Antibody swaps against a RelE/ParE family toxin

The target is a type II toxin-antitoxin system RelE/ParE family toxin from Rhizobium rosettiformans: MTRPLIIHPDAAGELNDLYDYIAEHSGPDRAWGYVSAIKSFLVDLCAYPERGSLRSSAVDGLRIIGFRRRLSIAFVARDGDVLVLGFFYAGRSIDAALLAQRVNLTEGR

The starting antibody Fv, numbered sequentially along each chain: VH: QVQLQQPGAELVKPGASVRLSCKASGYTFTSYFMYWVRQRPGQGLQSIGGIRPKHGQKNFNERFKTKATLTVDKSSSIAYLQLNSLTSEDSAVYYCTRDLQPIPPWNFGYWGQGTLVTVSA VL: DIQMTQTTSSLSASLGDRVTISCRASQDIHHLLNWYQQKPDGTVKLLIYYASFRQSGVSSRFSGSGSGTDYSLTIKNLEQEDIATYFCQQDLSLPMTFGGGTKLEIK

The predicted pose of the binder on its target:
């Protein structure tokens, strides 16, 4: 059974920024194609969420998985869902403190 | 609550242009793509294109790239679809619709009531 | 362009029935499939996204399923308010495209 996909609001903002970046530099068709492929990849991830590298960090159960060599996707696989915590494009360093803040959101969000 | 308000009808002559409006409220207008969808009488739905108001970024169905122009007025939260060189084939209902979330996948989360455009001599 | 096909253009059913509406894509769309309801007055709303996730405020009588190229929308315990045309739509690639629609009528 596929777990629901949950994208943290700040991670969603990073995807929008990535779309805008690619659209401005390479055109909207390429931006759409790239972000649509990320979307398909995330849906597949929910079916097989034990992929990627498990990280020893402040975020318990944090996994990092690469997408087309330029994008790193940070997520946790929980009993009821897959939570995407961040997108790190073009070799940007994974910010564990940022991800720890995002995983600790209070309920009602 | 998200609301997209469109005028109910426009009557236009062949060869003319028309500018359709979509007044948005209940959300941060600049953060979401606004899309336009056409439905000819008795036919299905056809996407025209979308615009994200923050930077004016657009995506178009190539079929409409010369027929249609997408613009926004950020200060009044209005999106516009301008249709040029109208013919009877452009008679249709035109919907504005907002993305469900600011992120992919892009789906049509909230819809206006549609504007009926009638092109007749 | 990815073509979306709803082979049944019109469907009649009785109150309380279970109905299933089919949609086929011209290529694998990886669950990137949405369902919309268009009421007779022209009002349109999103029902299902990601092939199977119900939009907030949509009755649990609606459910979506499918994978690859074949998808379906199921309406159980059919009610008068369900009289509408139902469209599928893919959002894998530009242009985003719709099926031709399936008009549901109550006997």
């Amino acid at each position: 059974m596929t777990r629901p996909l949950i994208i943290h609001p700040d991670a969603a903002g990073e995807l929008n920024d990535l779309y805008d970046y690619i659209a401005e530099h390479s055109g909207p068709d390429r931006a759409w194609g790239y972000v649509s492929a990320i979307k398909s990849f995330l849906v597949d991830l929910c079916a097989y969420p034990e992929r990627g590298s498990l990280r020893s960090s402040a975020v318990d159960g944090l996994r990092i998985i690469g997408f087309r060599r330029r994008l790193s996707i940070a997520f946790v696989a929980r009993d009821g869902d897959v939570l995407v915590l961040g997108f790190f494009y073009a070799g940007r360093s994974i910010d564990a403190a940022l991800l720890a803040q995002r995983v600790n959101l209070t309920e009602g969000r | 609550q998200v609301q997209l308000q469109q005028p109910g009808a426009e009557l236009v002559k062949p060869g003319a242009s028309v500018r359709l409006s979509c007044k948005a409220s209940g959300y941060t207008f600049t953060s979401y793509f606004m899309y336009w969808v056409r439905q000819r009488p008795g036919q299905g739905l056809q996407s025209i294109g979308g615009i994200r108001p923050k930077h004016g970024q657009k995506n178009f169905n190539e079929r409409f790239k010369t027929k249609a122009t997408l613009t926004v007025d950020k200060s009044s939260s209005i999106a516009y679809l301008q249709l040029n060189s109208l013919t009877s084939e452009d008679s249709a209902v035109y919907y504005c619709t907002r993305d469900l979330q600011p992120i992919p996948p892009w789906n049509f989360g909230y819809w206006g009531q549609g504007t009926l455009v009638t092109v007749s001599a | 362009d990815i073509q979306m096909t709803q082979t049944t253009s019109s469907l009649s059913a009785s109150l309380g029935d279970r109905v299933t509406i089919s949609c086929r894509a011209s290529q694998d769309i990886h669950h990137l499939l949405n369902w919309y309801q268009q009421k007779p007055d022209g009002t349109v709303k999103l029902l299902i996204y990601y092939a199977s996730f119900r939009q907030s405020g949509v009755s649990s009588r609606f459910s979506g399923s499918g994978s690859g190229t074949d998808y379906s929308l199921t309406i159980k315990n059919l009610e008068q308010e369900d009289i509408a045309t139902y469209f599928c739509q893919q959002d894998l690639s530009l242009p985003m495209t719709f099926g031709g629609g399936t008009k549901l009528e109550i006997k």

All structures and outcomes here are computed predictions, not measurements.

What is the expected effect of heavy S31M/R52F on binding? It is expected to diminish binding. In the starting design, the first baseline, heavy S31 in CDR-H1 grazes target N16, and heavy R52 in CDR-H2 forms a salt bridge with target D20. Phenylalanine cannot pair with that charge, a plausible cost, but the variant has no reliable pose to confirm it.

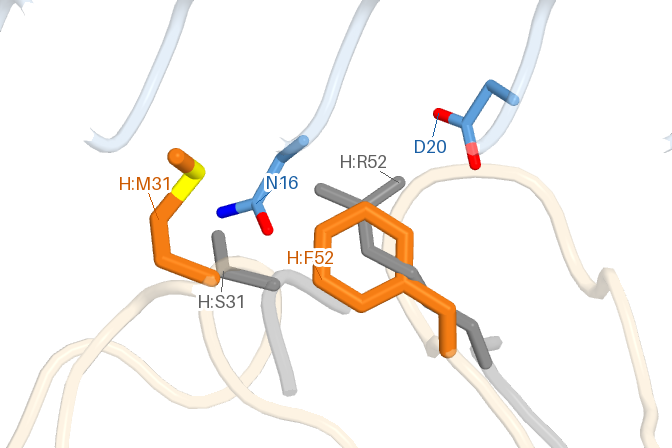
Heavy S31M/R52F near target N16 and D20, with old side chains gray, new ones orange and target residues blue. These views use one predicted model apiece and draw its polar contacts as dashes; a bond that most other predictions lack is treated as absent in the text.

Is heavy F33I/P102E predicted to enhance binding? No, it is predicted to reduce it. Heavy F33 in CDR-H1 rests against target Y19, and heavy P102 in CDR-H3 makes a backbone hydrogen bond with target N16. Losing an aromatic ring or a loop-stiffening proline could each matter, but the variant cannot be placed with confidence.

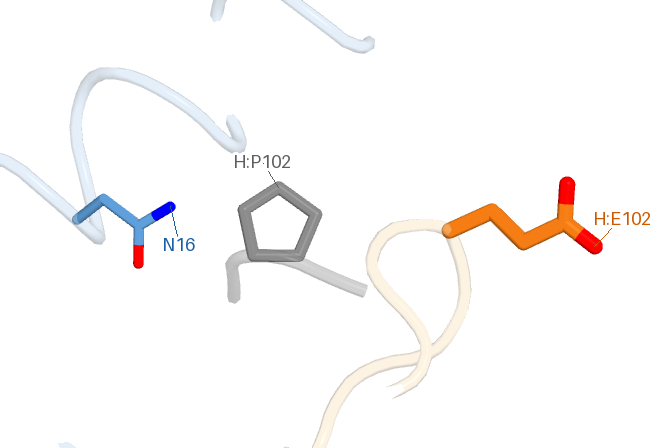
Heavy P102E near target N16, with the variant laid onto the baseline pose.

Does light D91E/L92Y reduce predicted binding? No, it greatly increases it. In CDR-L3, light E91 keeps the aspartate's salt bridge with target K39, and light Y92 keeps the leucine's backbone hydrogen bond with target S36. Both add backbone hydrogen bonds with target W32, while light F53 gains target T2 and C46. The longer acid and the ring may seat the loop better on this helix, though neither can be credited alone. Both swaps enter the baseline.

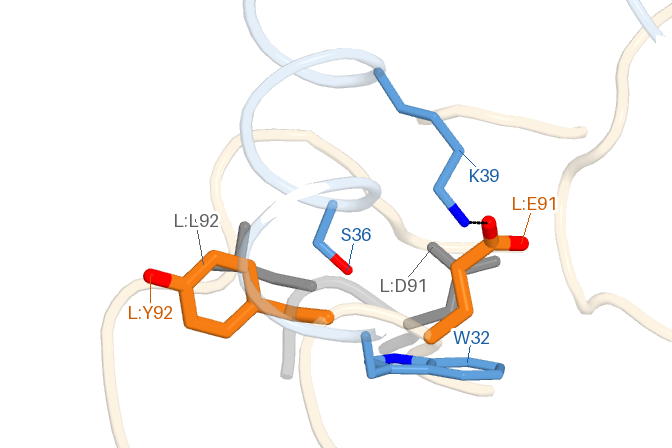
Light D91E/L92Y with target W32, S36 and K39.

How is heavy P102L with light E91R expected to affect binding? It is expected to diminish binding sharply. Heavy P102 now lies against target P9, and light E91 pairs with target K39. Arginine would put a positive charge beside that lysine, and leucine would loosen CDR-H3. With no dependable pose, these explanations remain inferences.

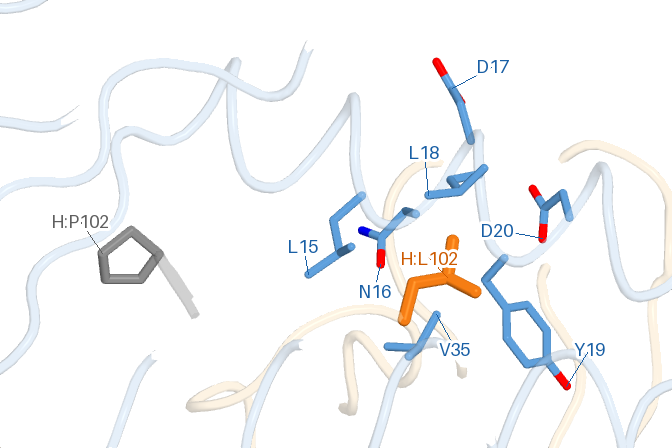
Heavy P102L, laid onto the baseline pose, with target L15 through D20 and V35.

Does heavy R52Y enhance binding in the model? No, predicted binding falls steeply. Tyrosine preserves the arginine's contact with target N16 but loses its salt bridge with target D20. Because this swap comes alone, it is good evidence that the charge pair matters, which also fits the earlier phenylalanine variant.

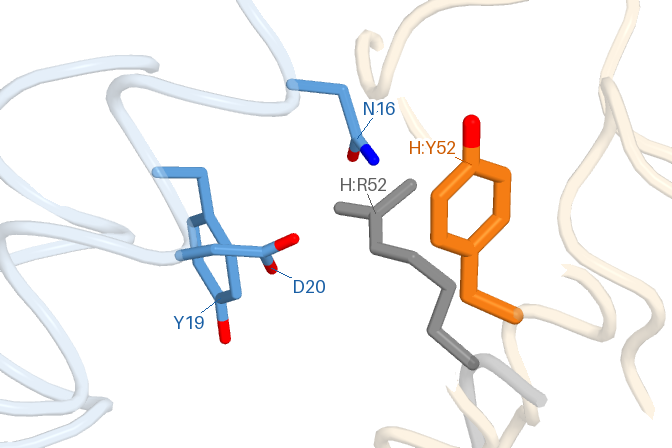
Heavy R52Y with target N16, Y19 and D20.

Is heavy P104V with light L32T predicted to reduce binding? Yes, by a large margin. Heavy P104 in CDR-H3 only brushes target N16 and K39, while light L32 in CDR-L1 leans on target S36 and K39. Both replacements branch close to the backbone and might disturb their loops, but the pose is too uncertain to tell.

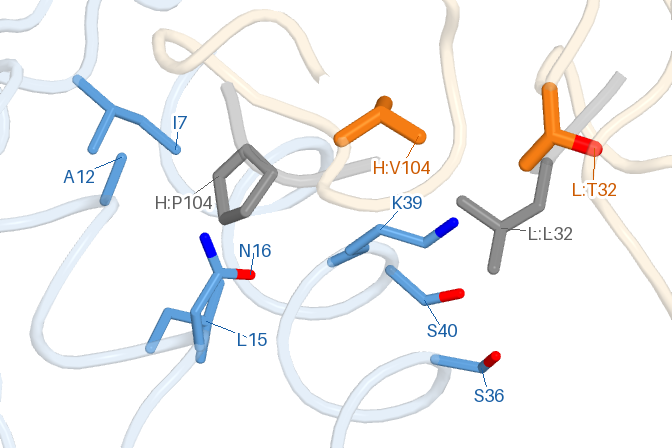
Heavy P104V and light L32T with target I7, A12, L15, N16, S36, K39 and S40.

What should heavy N59Q/P104V do to binding? It is expected to diminish it. Heavy N59 in CDR-H2 lightly touches target Y19 and W32, and glutamine retains only Y19. Heavy V104 skims target L5 and I7 instead of N16 and K39. That shift suggests proline helps position CDR-H3, although the two swaps are not separated.

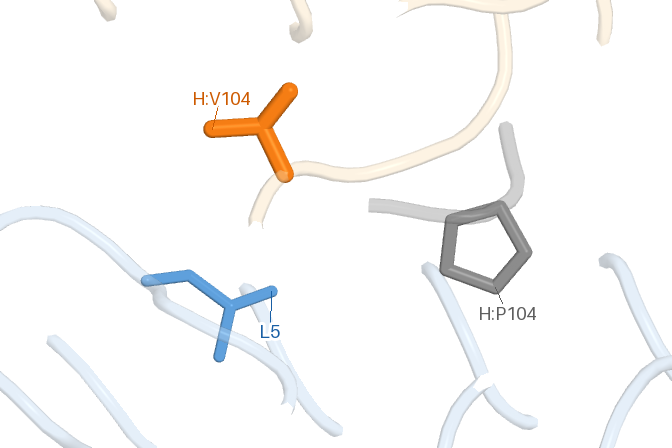
Heavy P104V near target L5, with the baseline binder laid onto the variant's pose.

Is light L32I predicted to enhance binding? No, it is predicted to reduce it. Isoleucine keeps target K39 but trades S36 for S40. Elsewhere, heavy R52 loses target N16, and light F53 loses target T2 and C46. The two side chains are similarly hydrophobic, so isoleucine's branching near the backbone may be nudging the antibody out of position.

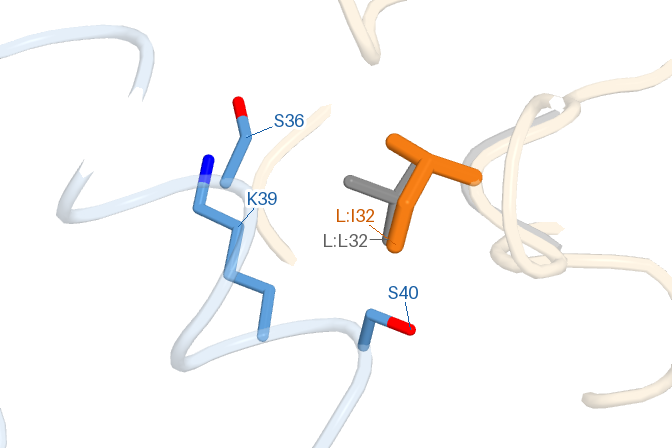
Light L32I with target S36, K39 and S40.

Does light L32G reduce predicted binding? No, it roughly holds, and the baseline stays. Glycine makes no lasting target contact, and light H30, H31 and F53 lose their contacts with target S40, V43 and T2, respectively. In exchange, heavy P104 settles against target N16 and V35, and light Y50 hydrogen-bonds to the backbone of target S40. Apparently this position tolerates an empty space better than a poorly shaped side chain.

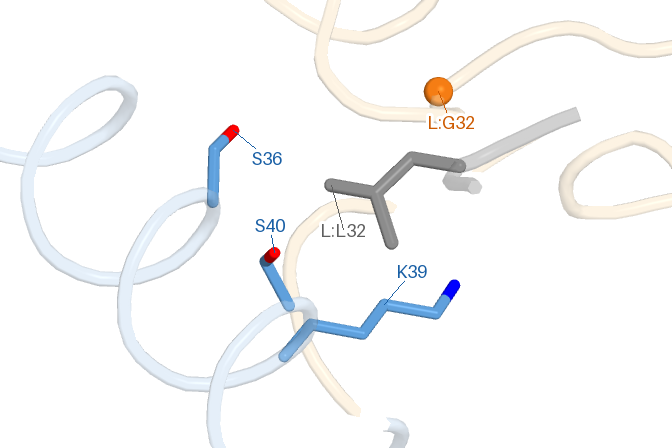
Light L32G with target S36, K39 and S40.

What is the expected effect of heavy P105R with light E91D? Binding is expected to diminish greatly. Heavy P105 in CDR-H3 sits against target K39, where arginine could be both bulky and repelled. Light D91 restores the shorter starting acid, possibly giving up the hydrogen bond with target W32. No trustworthy pose emerges to distinguish these costs.

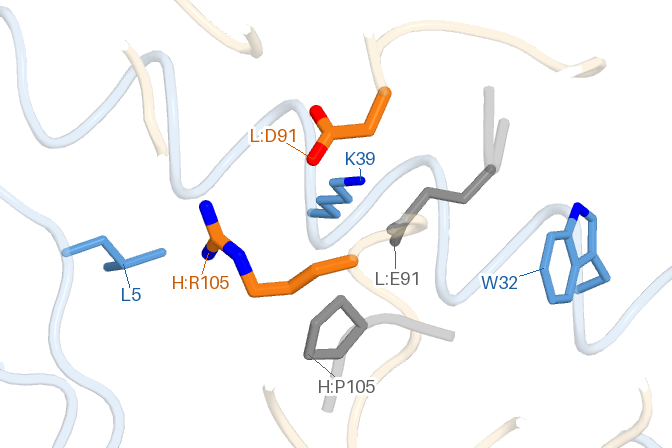
Heavy P105R and light E91D with target L5, W32 and K39.

Does light L94K enhance binding in the model? Yes, predicted binding improves. Like leucine, this CDR-L3 lysine lies against target W32, as its long hydrocarbon stem allows. Heavy P104 gains target N16 and V35, and light L32 gains target S40, while light H31 loses target V43. Nearby target D29 might favor a positive charge, but no salt bridge appears, so the cause is uncertain. The swap joins the baseline.

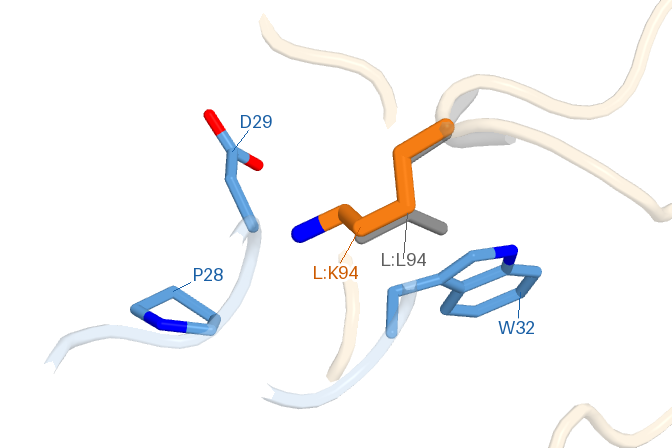
Light L94K with target P28, D29 and W32.

Is heavy I103L with light H30S predicted to reduce binding? Yes, it is. Heavy I103 in CDR-H3 nestles among target I7, A12, L15 and K39, whereas leucine just reaches A12 and N16. Heavy P105 also loses target W32, V35 and S36, despite gains elsewhere such as heavy Q57 bonding to target D20. In CDR-L1, light S30 keeps the histidine's backbone hydrogen bond with target S40. The largely nonpolar patch may prefer isoleucine's shape, but that swap is not isolated.

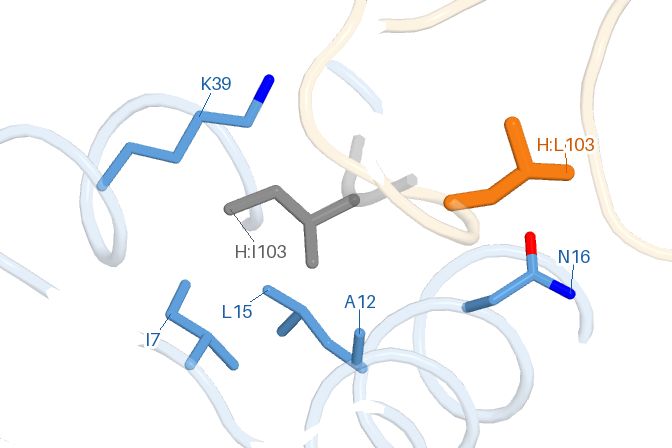
Heavy I103L with target I7, A12, L15, N16 and K39.

How is light H30S/Q55P expected to affect binding? It is expected to diminish it. Light S30 again keeps the bond with target S40, and light position 55 in CDR-L2 has no persistent target contact either way. Heavy W106 gains target V35 and K39, but heavy P105 again loses target W32, V35 and S36. Both H30S variants share this loss, hinting that the histidine indirectly supports the fit.

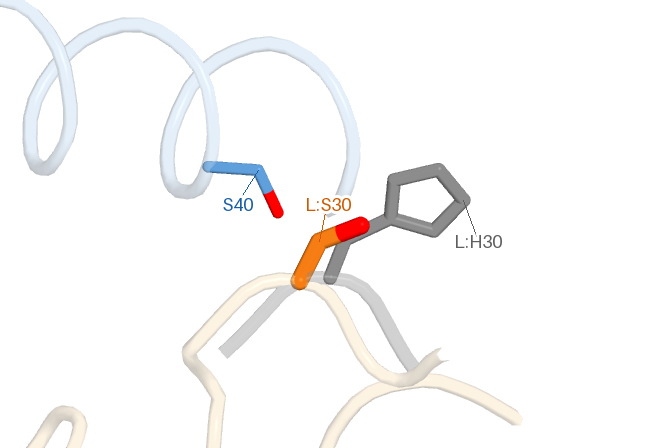
Light H30S beside target S40.

Is heavy Q101F with light H31Y predicted to enhance binding? No, it is predicted to reduce it. Heavy Q101 in CDR-H3 grazes target L5 and I7, yet phenylalanine finds no stable contact. Light 31 in CDR-L1 goes from brushing target D44 to resting on V43. Meanwhile, heavy P102 gains target A12 but loses its hydrogen bond with N16, and heavy P104 loses target L15 and V35. The added rings may displace CDR-H3.

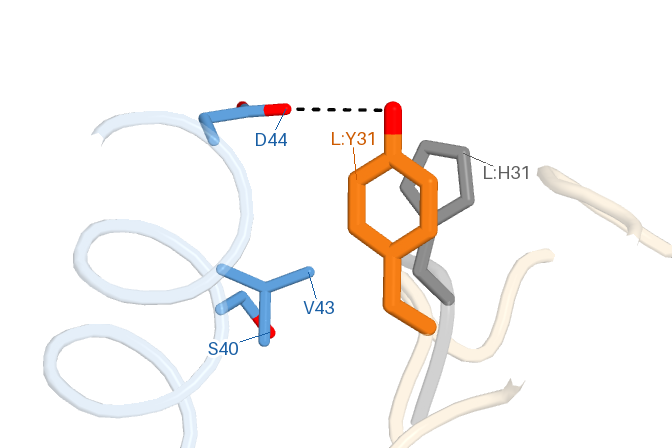
Light H31Y with target S40, V43 and D44.

Does heavy Q101F with light Q55P reduce predicted binding? Yes, it does. Heavy F101 only skims target L5, and light P55 stays clear of the target. Despite some new contacts, heavy W106 loses its hydrogen bond with target N16, light L32 loses target S40, and light F53 loses target P4. Phenylalanine again seems unable to exploit the nonpolar strand, though either swap could be responsible.

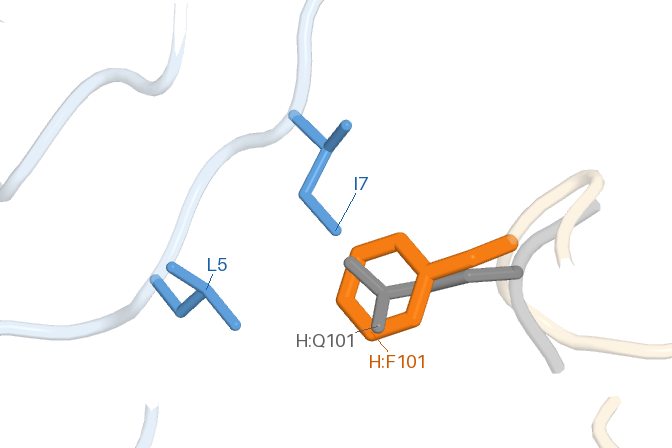
Heavy Q101F with target L5 and I7.

What should heavy Y35F/P104E do to binding? It is expected to diminish it greatly. Heavy 35 in CDR-H1 loses its hydroxyl and its faint contact with target W32. Heavy P104 fits against target L15, N16, Y19 and V35. Glutamate keeps Y19 and makes backbone hydrogen bonds with N16 and K39, but gives up L15 and V35. Heavy W106 and light E91 also lose their hydrogen bonds with target N16 and W32, respectively. A charged residue probably suits this largely nonpolar spot poorly, though Y35F may contribute.

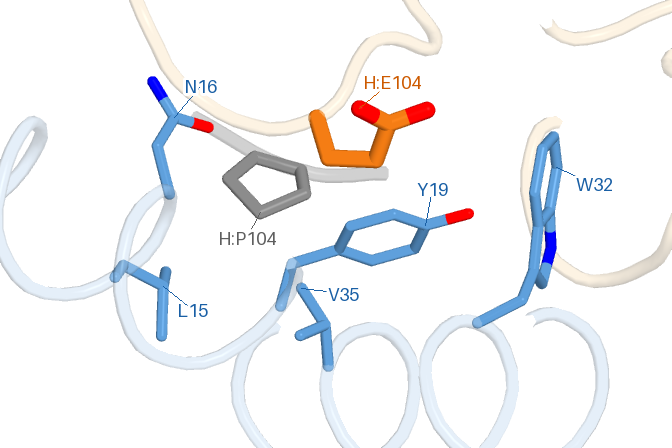
Heavy P104E with target L15, N16, Y19, W32 and V35.

The best design overall carries light D91E/L92Y/L94K, has a confidently modelled interface, and is predicted to bind far better than the start: VH: QVQLQQPGAELVKPGASVRLSCKASGYTFTSYFMYWVRQRPGQGLQSIGGIRPKHGQKNFNERFKTKATLTVDKSSSIAYLQLNSLTSEDSAVYYCTRDLQPIPPWNFGYWGQGTLVTVSA VL: DIQMTQTTSSLSASLGDRVTISCRASQDIHHLLNWYQQKPDGTVKLLIYYASFRQSGVSSRFSGSGSGTDYSLTIKNLEQEDIATYFCQQEYSKPMTFGGGTKLEIK

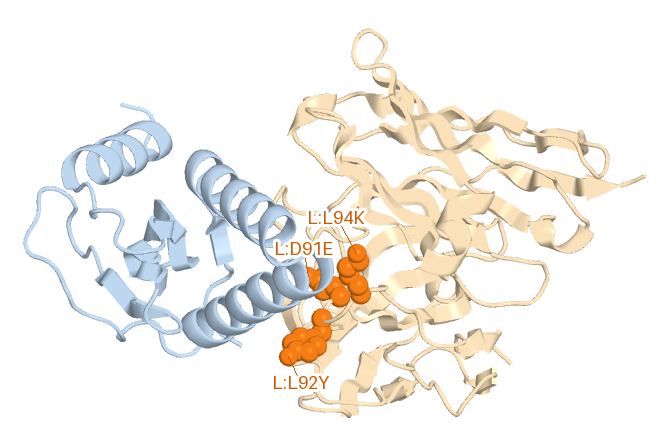
The final complex, with the target pale blue, the binder pale orange and side chains that differ from the start as orange spheres.

The predictions favor a binder that meets both charged anchors, with arginine at heavy 52 for target D20 and glutamate at light 91 for target K39. Between them, they favor keeping heavy P102, I103, P104, P105 and W106, whose mostly nonpolar side chains cover target I7, A12, L15, Y19 and V35 while the loop hydrogen-bonds with target N16 and K39.

Around target W32 and S36, the preferred combination is light E91 and Y92 for backbone hydrogen bonds, with light K94 and M96 against the tryptophan. Light H30 bonds with target S40, and the rings of light Y50 and F53 cover target V43, with F53 also reaching P4 and C46. Light 32 accepts leucine or glycine.

The clearest swaps to avoid, each tested alone, are heavy R52Y and light L32I. Evidence from paired swaps also argues against replacing the CDR-H3 prolines or isoleucine, putting positive charge beside target K39, shrinking light H30 to serine, or placing phenylalanine at heavy 101.